Mutating a minibinder against a PPC domain protein

The binder covered a surface of strands and flanking loops on a PPC domain-containing protein from Synergistota. This surface mixed exposed aromatic and aliphatic side chains with many charged ones.

Target sequence: MSAERVSSAPGTISATVLGRIAPGEDLFAAVREICTRHGIRSGHIATMIGSLRSADVVCVTPDPETPGRAVYLEPLRMEGCIELITVAGIIGEDDRGELSVHLHGVLAGSDMKPVAGHLADRGENRVLATAEVVINGFSGAEFVRSFDEETGFVLFKVRPAGP

Starting binder, a helical protein of 74 residues: MTEYAEEVNKYEPLMRKVGRIALAKGMTETEAYRLFSDLSRELGVPDYEMLFQPVLKMIIHGEKAFDRRVARYR

Predicted structure:
């Protein structure tokens, strides 16, 4: 049986959690803490806004050595006073059942120019003043993070989950 | 030097070891990633998913490609 090119599973929002993240806290650690506290194993970041004192941002570029694949560019470290304009995030479990958090952000430093990309989970996406977040948890469907041989990335797959 | 470059330099021996094992045993990319992730978690390697890219270069294109990839960060 050939793999689906566009896969999906219907689910429902089973929980909505409001959170506030204090100065110095890392966004990934905070999201994992909130999800663990409230039993969220699959979900998304509905919104997150605030300010950061540091961030690690990564984008991808085509891999000239491997046609059809991309590679990560060198991460961009931002420091100072950074507006956290938005975060899109997916939450699921990896193949060992541990929480996996995948965040993309739009950020602006003091030059007021936006920088956007994947946030690297290295403990260095730290709050300056505050980050307010809304996280929705899912039931009936789940995100599972695993290595994907077609792309060479670790990414989320979708599957049905029990009630 | 970025913290990512520091991590590539620090964990180059782990990356090289996994790549060599994968080639020697004819591992798939998925099998190699599983080995790499298991060892990385044991060693407390942060954000190790990004560190797998040089290992992929070795598996697909050989050890010289791995060497070129990691050299970018010296």
């Amino acid at each position: 049986m050939s793999a689906e090119r566009v896969s999906s599973a219907p689910g429902t929002i089973s929980a909505t959690v409001l959170g506030r993240i204090a100065p110095g806290e890392d966004l990934f650690a905070a999201v994992r803490e909130i999800c663990t506290r409230h039993g969220i194993r699959s979900g998304h970041i509905a919104t997150m806004i605030g300010s950061l004192r540091s961030a690690d941002v990564v984008c991808v570029t085509p891999d000239p050595e491997t046609p059809g694949r991309a590679v990560y560019l060198e991460p961009l470290r931002m420091e100072g006073c950074i507006e956290l304009i938005t975060v899109a995030g997916i939450i699921g479990e990896d193949d060992r059942g541990e929480l996996s958090v995948h965040l993309h952000g739009v950020l602006a430093g003091s030059d007021m120019k936006p920088v956007a990309g994947h946030l690297a989970d290295r403990g260095e996406n730290r709050v300056l003043a505050t980050a307010e977040v809304v996280i929705n948890g899912f039931s009936g469907a789940e995100f599972v993070r695993s290595f994907d041989e077609e792309t060479g990335f670790v990414l989320f797959k979708v599957r049905p989950a029990g009630p | 030097m970025t913290e990512y470059a520091e991590e590539v330099n620090k964990y180059e021996p782990l990356m090289r070891k996994v790549g060599r094992i994968a080639l020697a045993k004819g591992m798939t990319e998925t099998e190699a990633y599983r080995l790499f992730s298991d060892l990385s978690r044991e060693l407390g390697v942060p954000d190790y998913e990004m560190l797998f890219q040089p290992v992929l270069k070795m598996i697909i294109h050989g050890e010289k490609a791995f060497d070129r990839r990691v050299a970018r960060y010296r």

All structures and outcomes here were computed, and no affinity was measured. Each round tested a mutation on the parent, the best design up to that point.

Round 1. By the model's reckoning, F52E bound more weakly than the parent. Phe52, in the binder's third helix, had rested against target Phe147, whereas glutamate only grazed target Val154. Trading an aromatic partner for a charge beside nonpolar groups probably outweighed the new contacts made elsewhere.

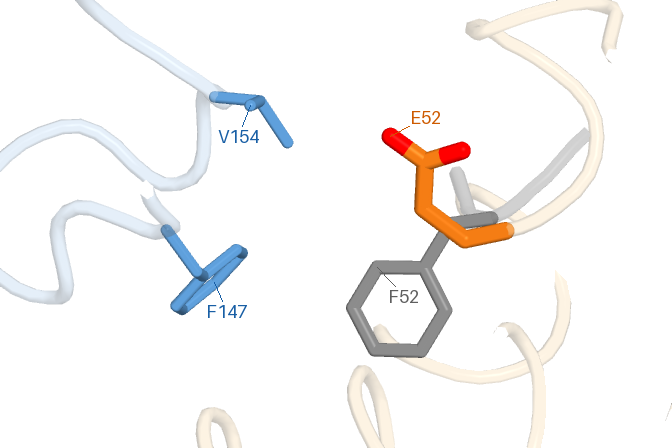
F52E near target Phe147 and Val154, with the old side chain gray, the new one orange and target residues blue. Here and below, any dashes link polar atoms that lie close in one sampled model; the text goes by what most predictions agree on, which may be fewer bonds.

Round 2. With the parent as the baseline, E29R lowered predicted affinity. Glu29, in the binder's second helix, had formed a salt bridge with target Arg69. Arginine still lay against target Phe147 and Glu149 but put two positive charges together, the likely source of the penalty.

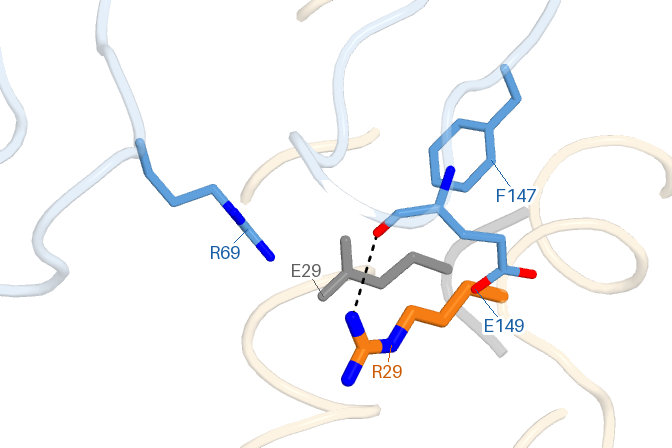
E29R with target Arg69, Phe147 and Glu149.

Round 3. S37Q was classed as preserving predicted affinity. Ser37, also in the binder's second helix, had hydrogen-bonded to target Arg96, and the longer glutamine reached target Asp94 instead. One polar contact apparently substituted for another, and the parent was kept.

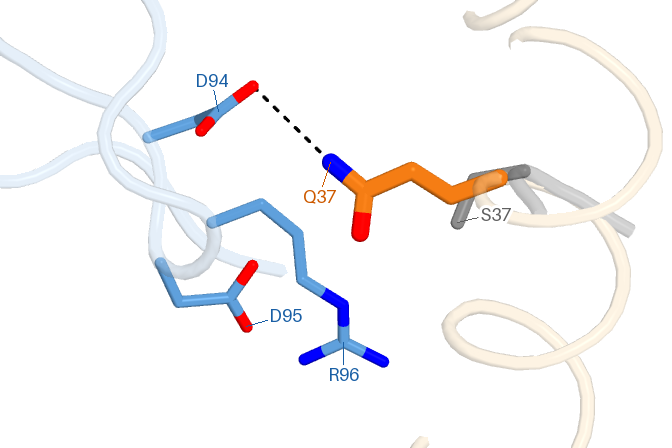
S37Q with target Asp94, Asp95 and Arg96.

Round 4. With R34I, the target was expected to be held about as tightly as before. Arginine and isoleucine at this second-helix position both merely brushed target Asp95 and Arg96. Neither seemed engaged enough for its chemistry to matter, so Arg34 stayed.

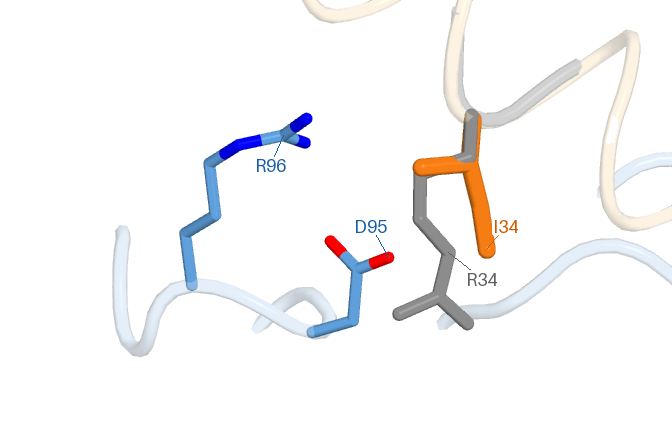
R34I with target Asp95 and Arg96.

Round 5. The E3A variant, built from the parent, was predicted to be neither stronger nor weaker. Glu3, in the binder's first helix, had paired with target Arg77 while sitting near the target's acidic Asp56 and Glu124. Alanine kept the backbone hydrogen bond to target Arg122 and removed attraction and repulsion together, which may have cancelled. It was not adopted.

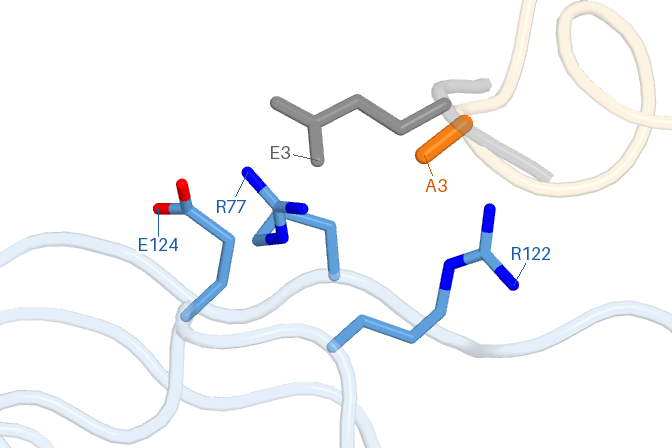
E3A with target Arg77, Arg122 and Glu124.

Round 6. As a variant of the parent, F52W was a weaker binder in the model. Tryptophan still met target Phe147, but binder Met50 lost target Pro75, and binder Gln53 lost both its packing and its hydrogen bond with target Tyr72. The larger ring may have shifted the third helix, suggesting that size mattered here as well as aromatic character.

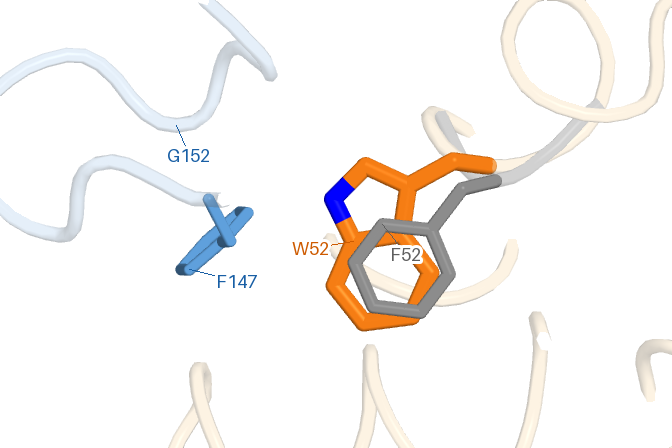
F52W with target Phe147 and Gly152.

Round 7. The model judged R69I to bind less well than the parent. The binder's own Arg69, in its fourth helix, had only skimmed target Val71 and Tyr72, and isoleucine only skimmed target Glu65. The cost was perhaps indirect, since binder Gln53 again lost its hydrogen bond to the target's Tyr72 backbone, bonding to that of Gly152 instead.

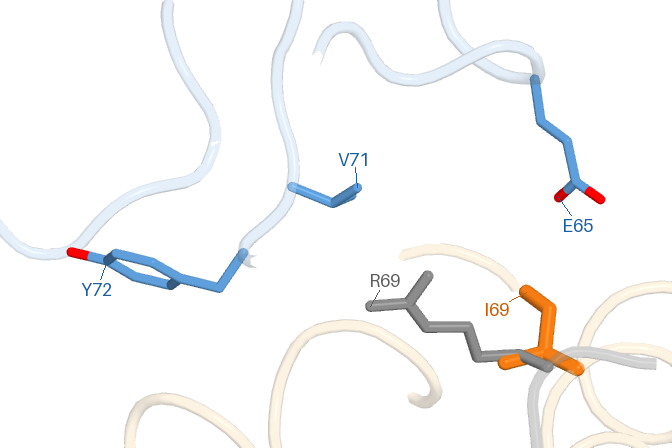
Binder mutation R69I with target Glu65, Val71 and Tyr72.

Round 8. D47E left predicted affinity at the parent's level. Asp47, in the loop before the binder's third helix, had leaned on target Asp121 and Arg122. Glutamate did likewise and added a hydrogen bond to the Asp121 backbone, but also approached that residue's negative charge. The effects plausibly offset each other, and Asp47 remained.

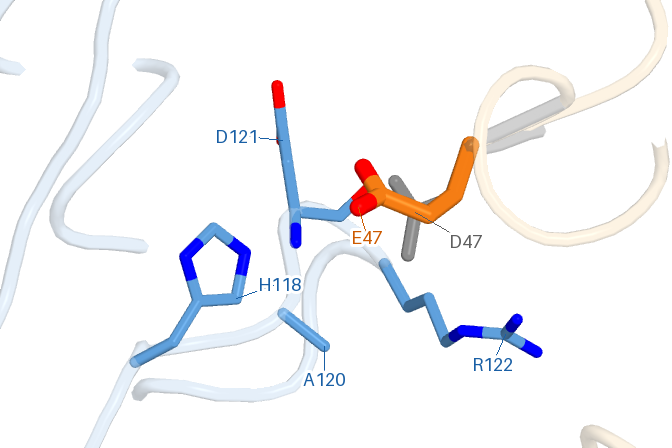
D47E with target His118, Ala120, Asp121 and Arg122.

Round 9. R41K was rated as neutral for predicted affinity. Arg41, in the binder's second helix, had formed salt bridges with target Asp94 and Glu98 while lying against the like-charged target Arg96. Lysine kept only the Asp94 bridge, and binder Ser37 lost its hydrogen bond. Relief from Arg96 may have compensated, and the parent stood.

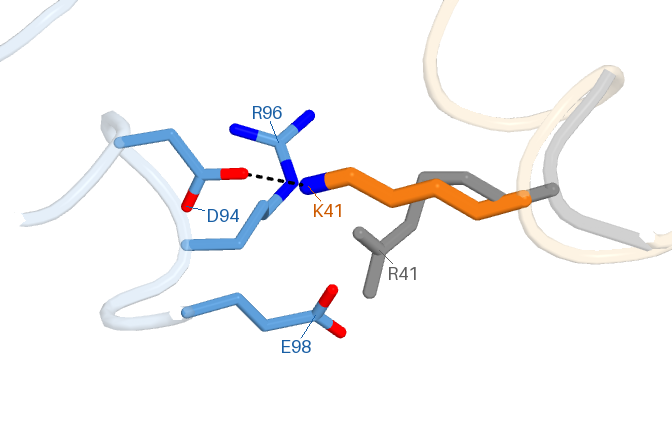
R41K with target Asp94, Arg96 and Glu98.

Round 10. Adopting E49D was expected to leave the hold on the target much the same. Shortening Glu49 in the binder's third helix broke a salt bridge with target Arg145 but preserved packing against target Val154. That bridge apparently contributed little on balance, and the mutation was set aside.

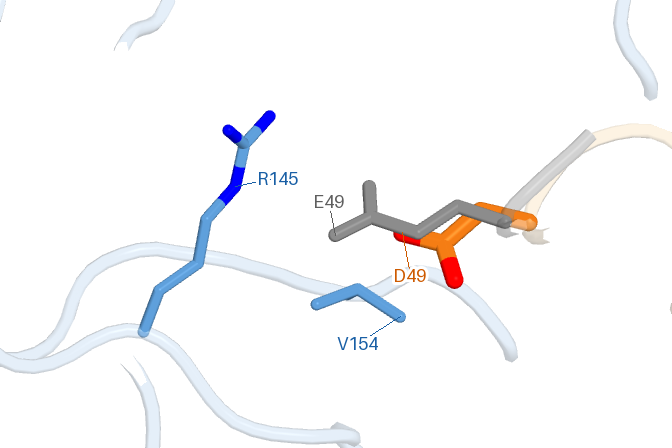
E49D with target Arg145 and Val154.

Round 11. Built from the parent, E7Y was predicted to be the stronger binder. Glu7, in the binder's first helix, had formed a salt bridge with target Arg122. Tyrosine packed against that arginine instead, as suits an aromatic ring beside a flat, positive group, while binder Glu3 took over the salt bridge. Binder Tyr4 also gained contact with target Glu74. Engaging Arg122 in two ways probably helped, and this variant became the parent.

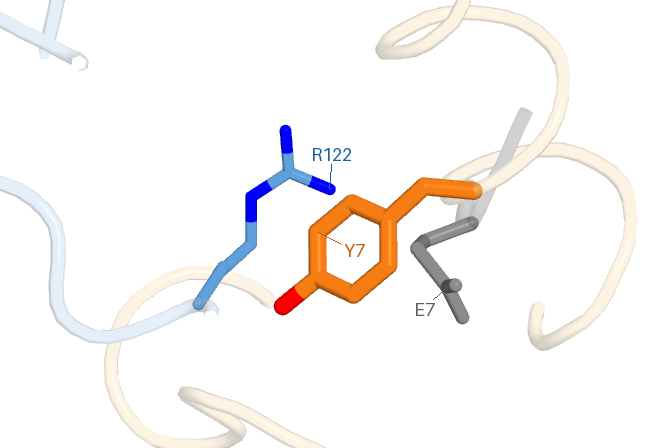
E7Y with target Arg122.

Round 12. As a variant of this new parent, K57E was computed to bind more weakly. Lys57, in the binder's third helix, had formed salt bridges with Asp63 and Glu65 on a target loop. Glutamate lost both and set a negative charge near Asp63, so this acidic loop appeared to favor a positive partner.

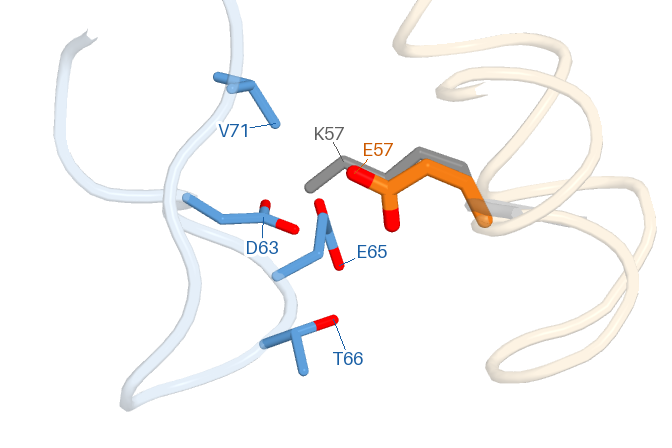
K57E with target Asp63, Glu65, Thr66 and Val71.

Round 13. By the model's estimate, R41M bound about as well as the parent. Methionine gave up the salt bridge to target Asp94, escaped repulsion from target Arg96, and lay against Arg96 and target Glu98. Together with R41K, this suggested that a long side chain could serve here with or without a charge. Arg41 was retained.

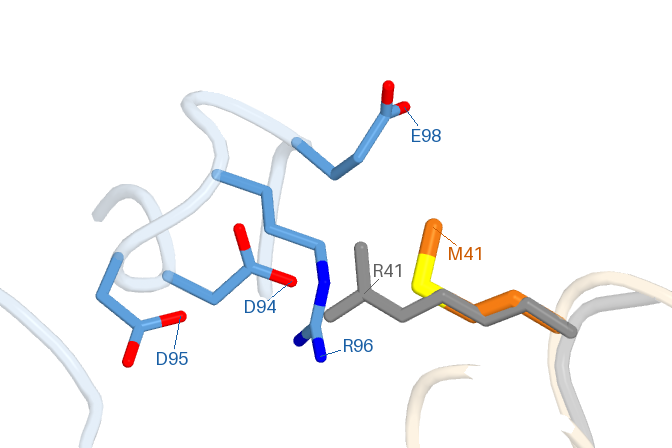
R41M with target Asp94, Asp95, Arg96 and Glu98.

Round 14. Relative to the parent, H61S reduced predicted affinity. His61, in the binder's third helix, had packed against target Glu65 and hydrogen-bonded to its backbone and to target Thr66. Serine made no lasting contact, presumably being too short, and a new bond from binder Lys57 to Thr66 did not make up the loss.

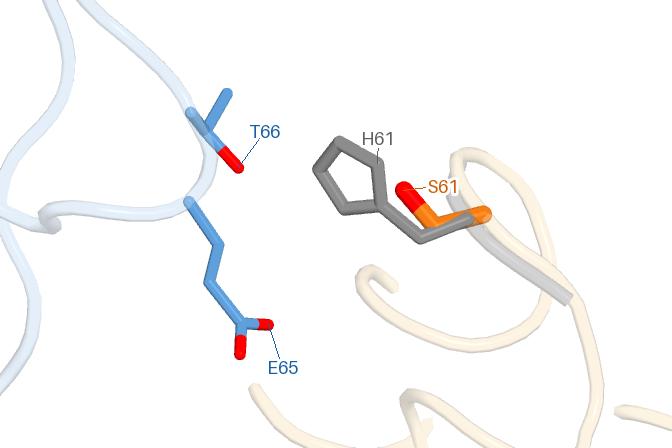
H61S with target Glu65 and Thr66.

Round 15. P54F was classed as enhancing predicted affinity. Neither proline nor phenylalanine at this third-helix position touched the target consistently, and a few contacts elsewhere disappeared, so the interface did not explain the gain. Proline lacks the backbone NH used in helical hydrogen bonding, and replacing it may have steadied the helix, though the new ring could also have contributed. The mutation was carried forward.

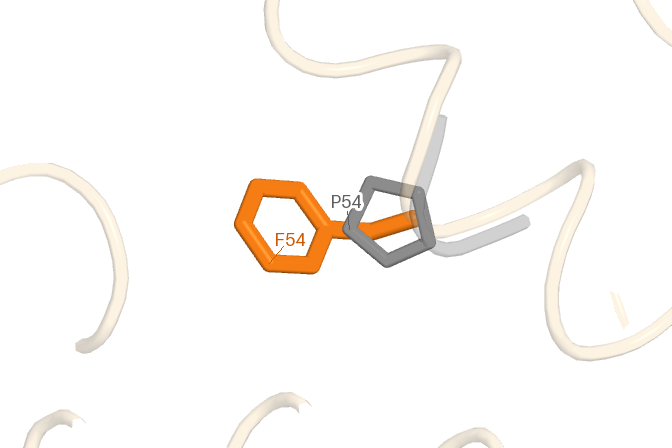
Close-up of P54F, with no target residue near enough to be drawn.

Round 16. With Y4L, the target was expected to be held more weakly than by the parent. Leucine, like Tyr4 in the binder's first helix, packed against target Glu74 and Pro75, but binder Glu3 lost its salt bridge to target Arg122. The tyrosine may have helped position its neighbor, and it was kept.

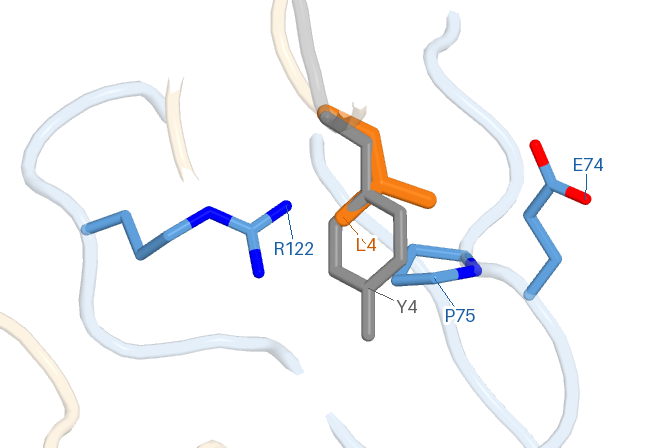
Y4L with target Glu74, Pro75 and Arg122.

The best design overall was E7Y+P54F, which was predicted to bind far better than the starting design, with a confidently modelled interface.

Final binder: MTEYAEYVNKYEPLMRKVGRIALAKGMTETEAYRLFSDLSRELGVPDYEMLFQFVLKMIIHGEKAFDRRVARYR

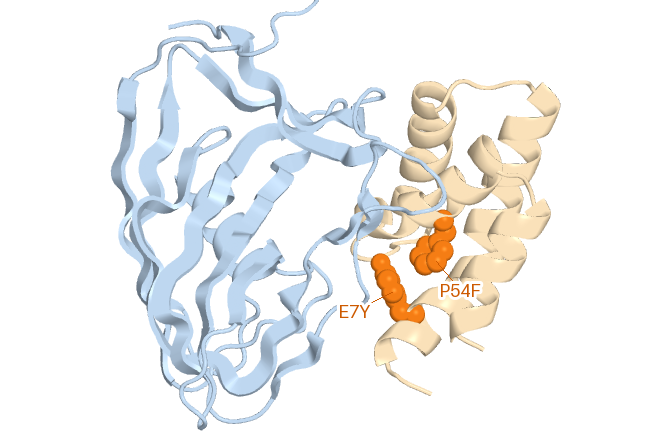
The final complex, with the target pale blue, the binder pale orange and the side chains changed from the start shown as orange spheres.

For this target, the predictions favored a third helix with phenylalanine at binder position 52 against target Phe147, and a positive residue at 57 and histidine at 61 facing the target's acidic loop. They also favored an acid at binder position 29 opposite target Arg69, and tyrosines at binder positions 4 and 7 against target Pro75 and Arg122, respectively. Away from the main contacts, phenylalanine was preferred to proline at binder position 54, and arginine to isoleucine at 69. Binder positions 3, 34, 37, 41, 47 and 49 tolerated the substitutions tried, even where a salt bridge was lost. The changes to avoid, according to the model, were charge reversals at 29 or 57, an acid or a bulkier ring at 52, and smaller side chains at 4 or 61.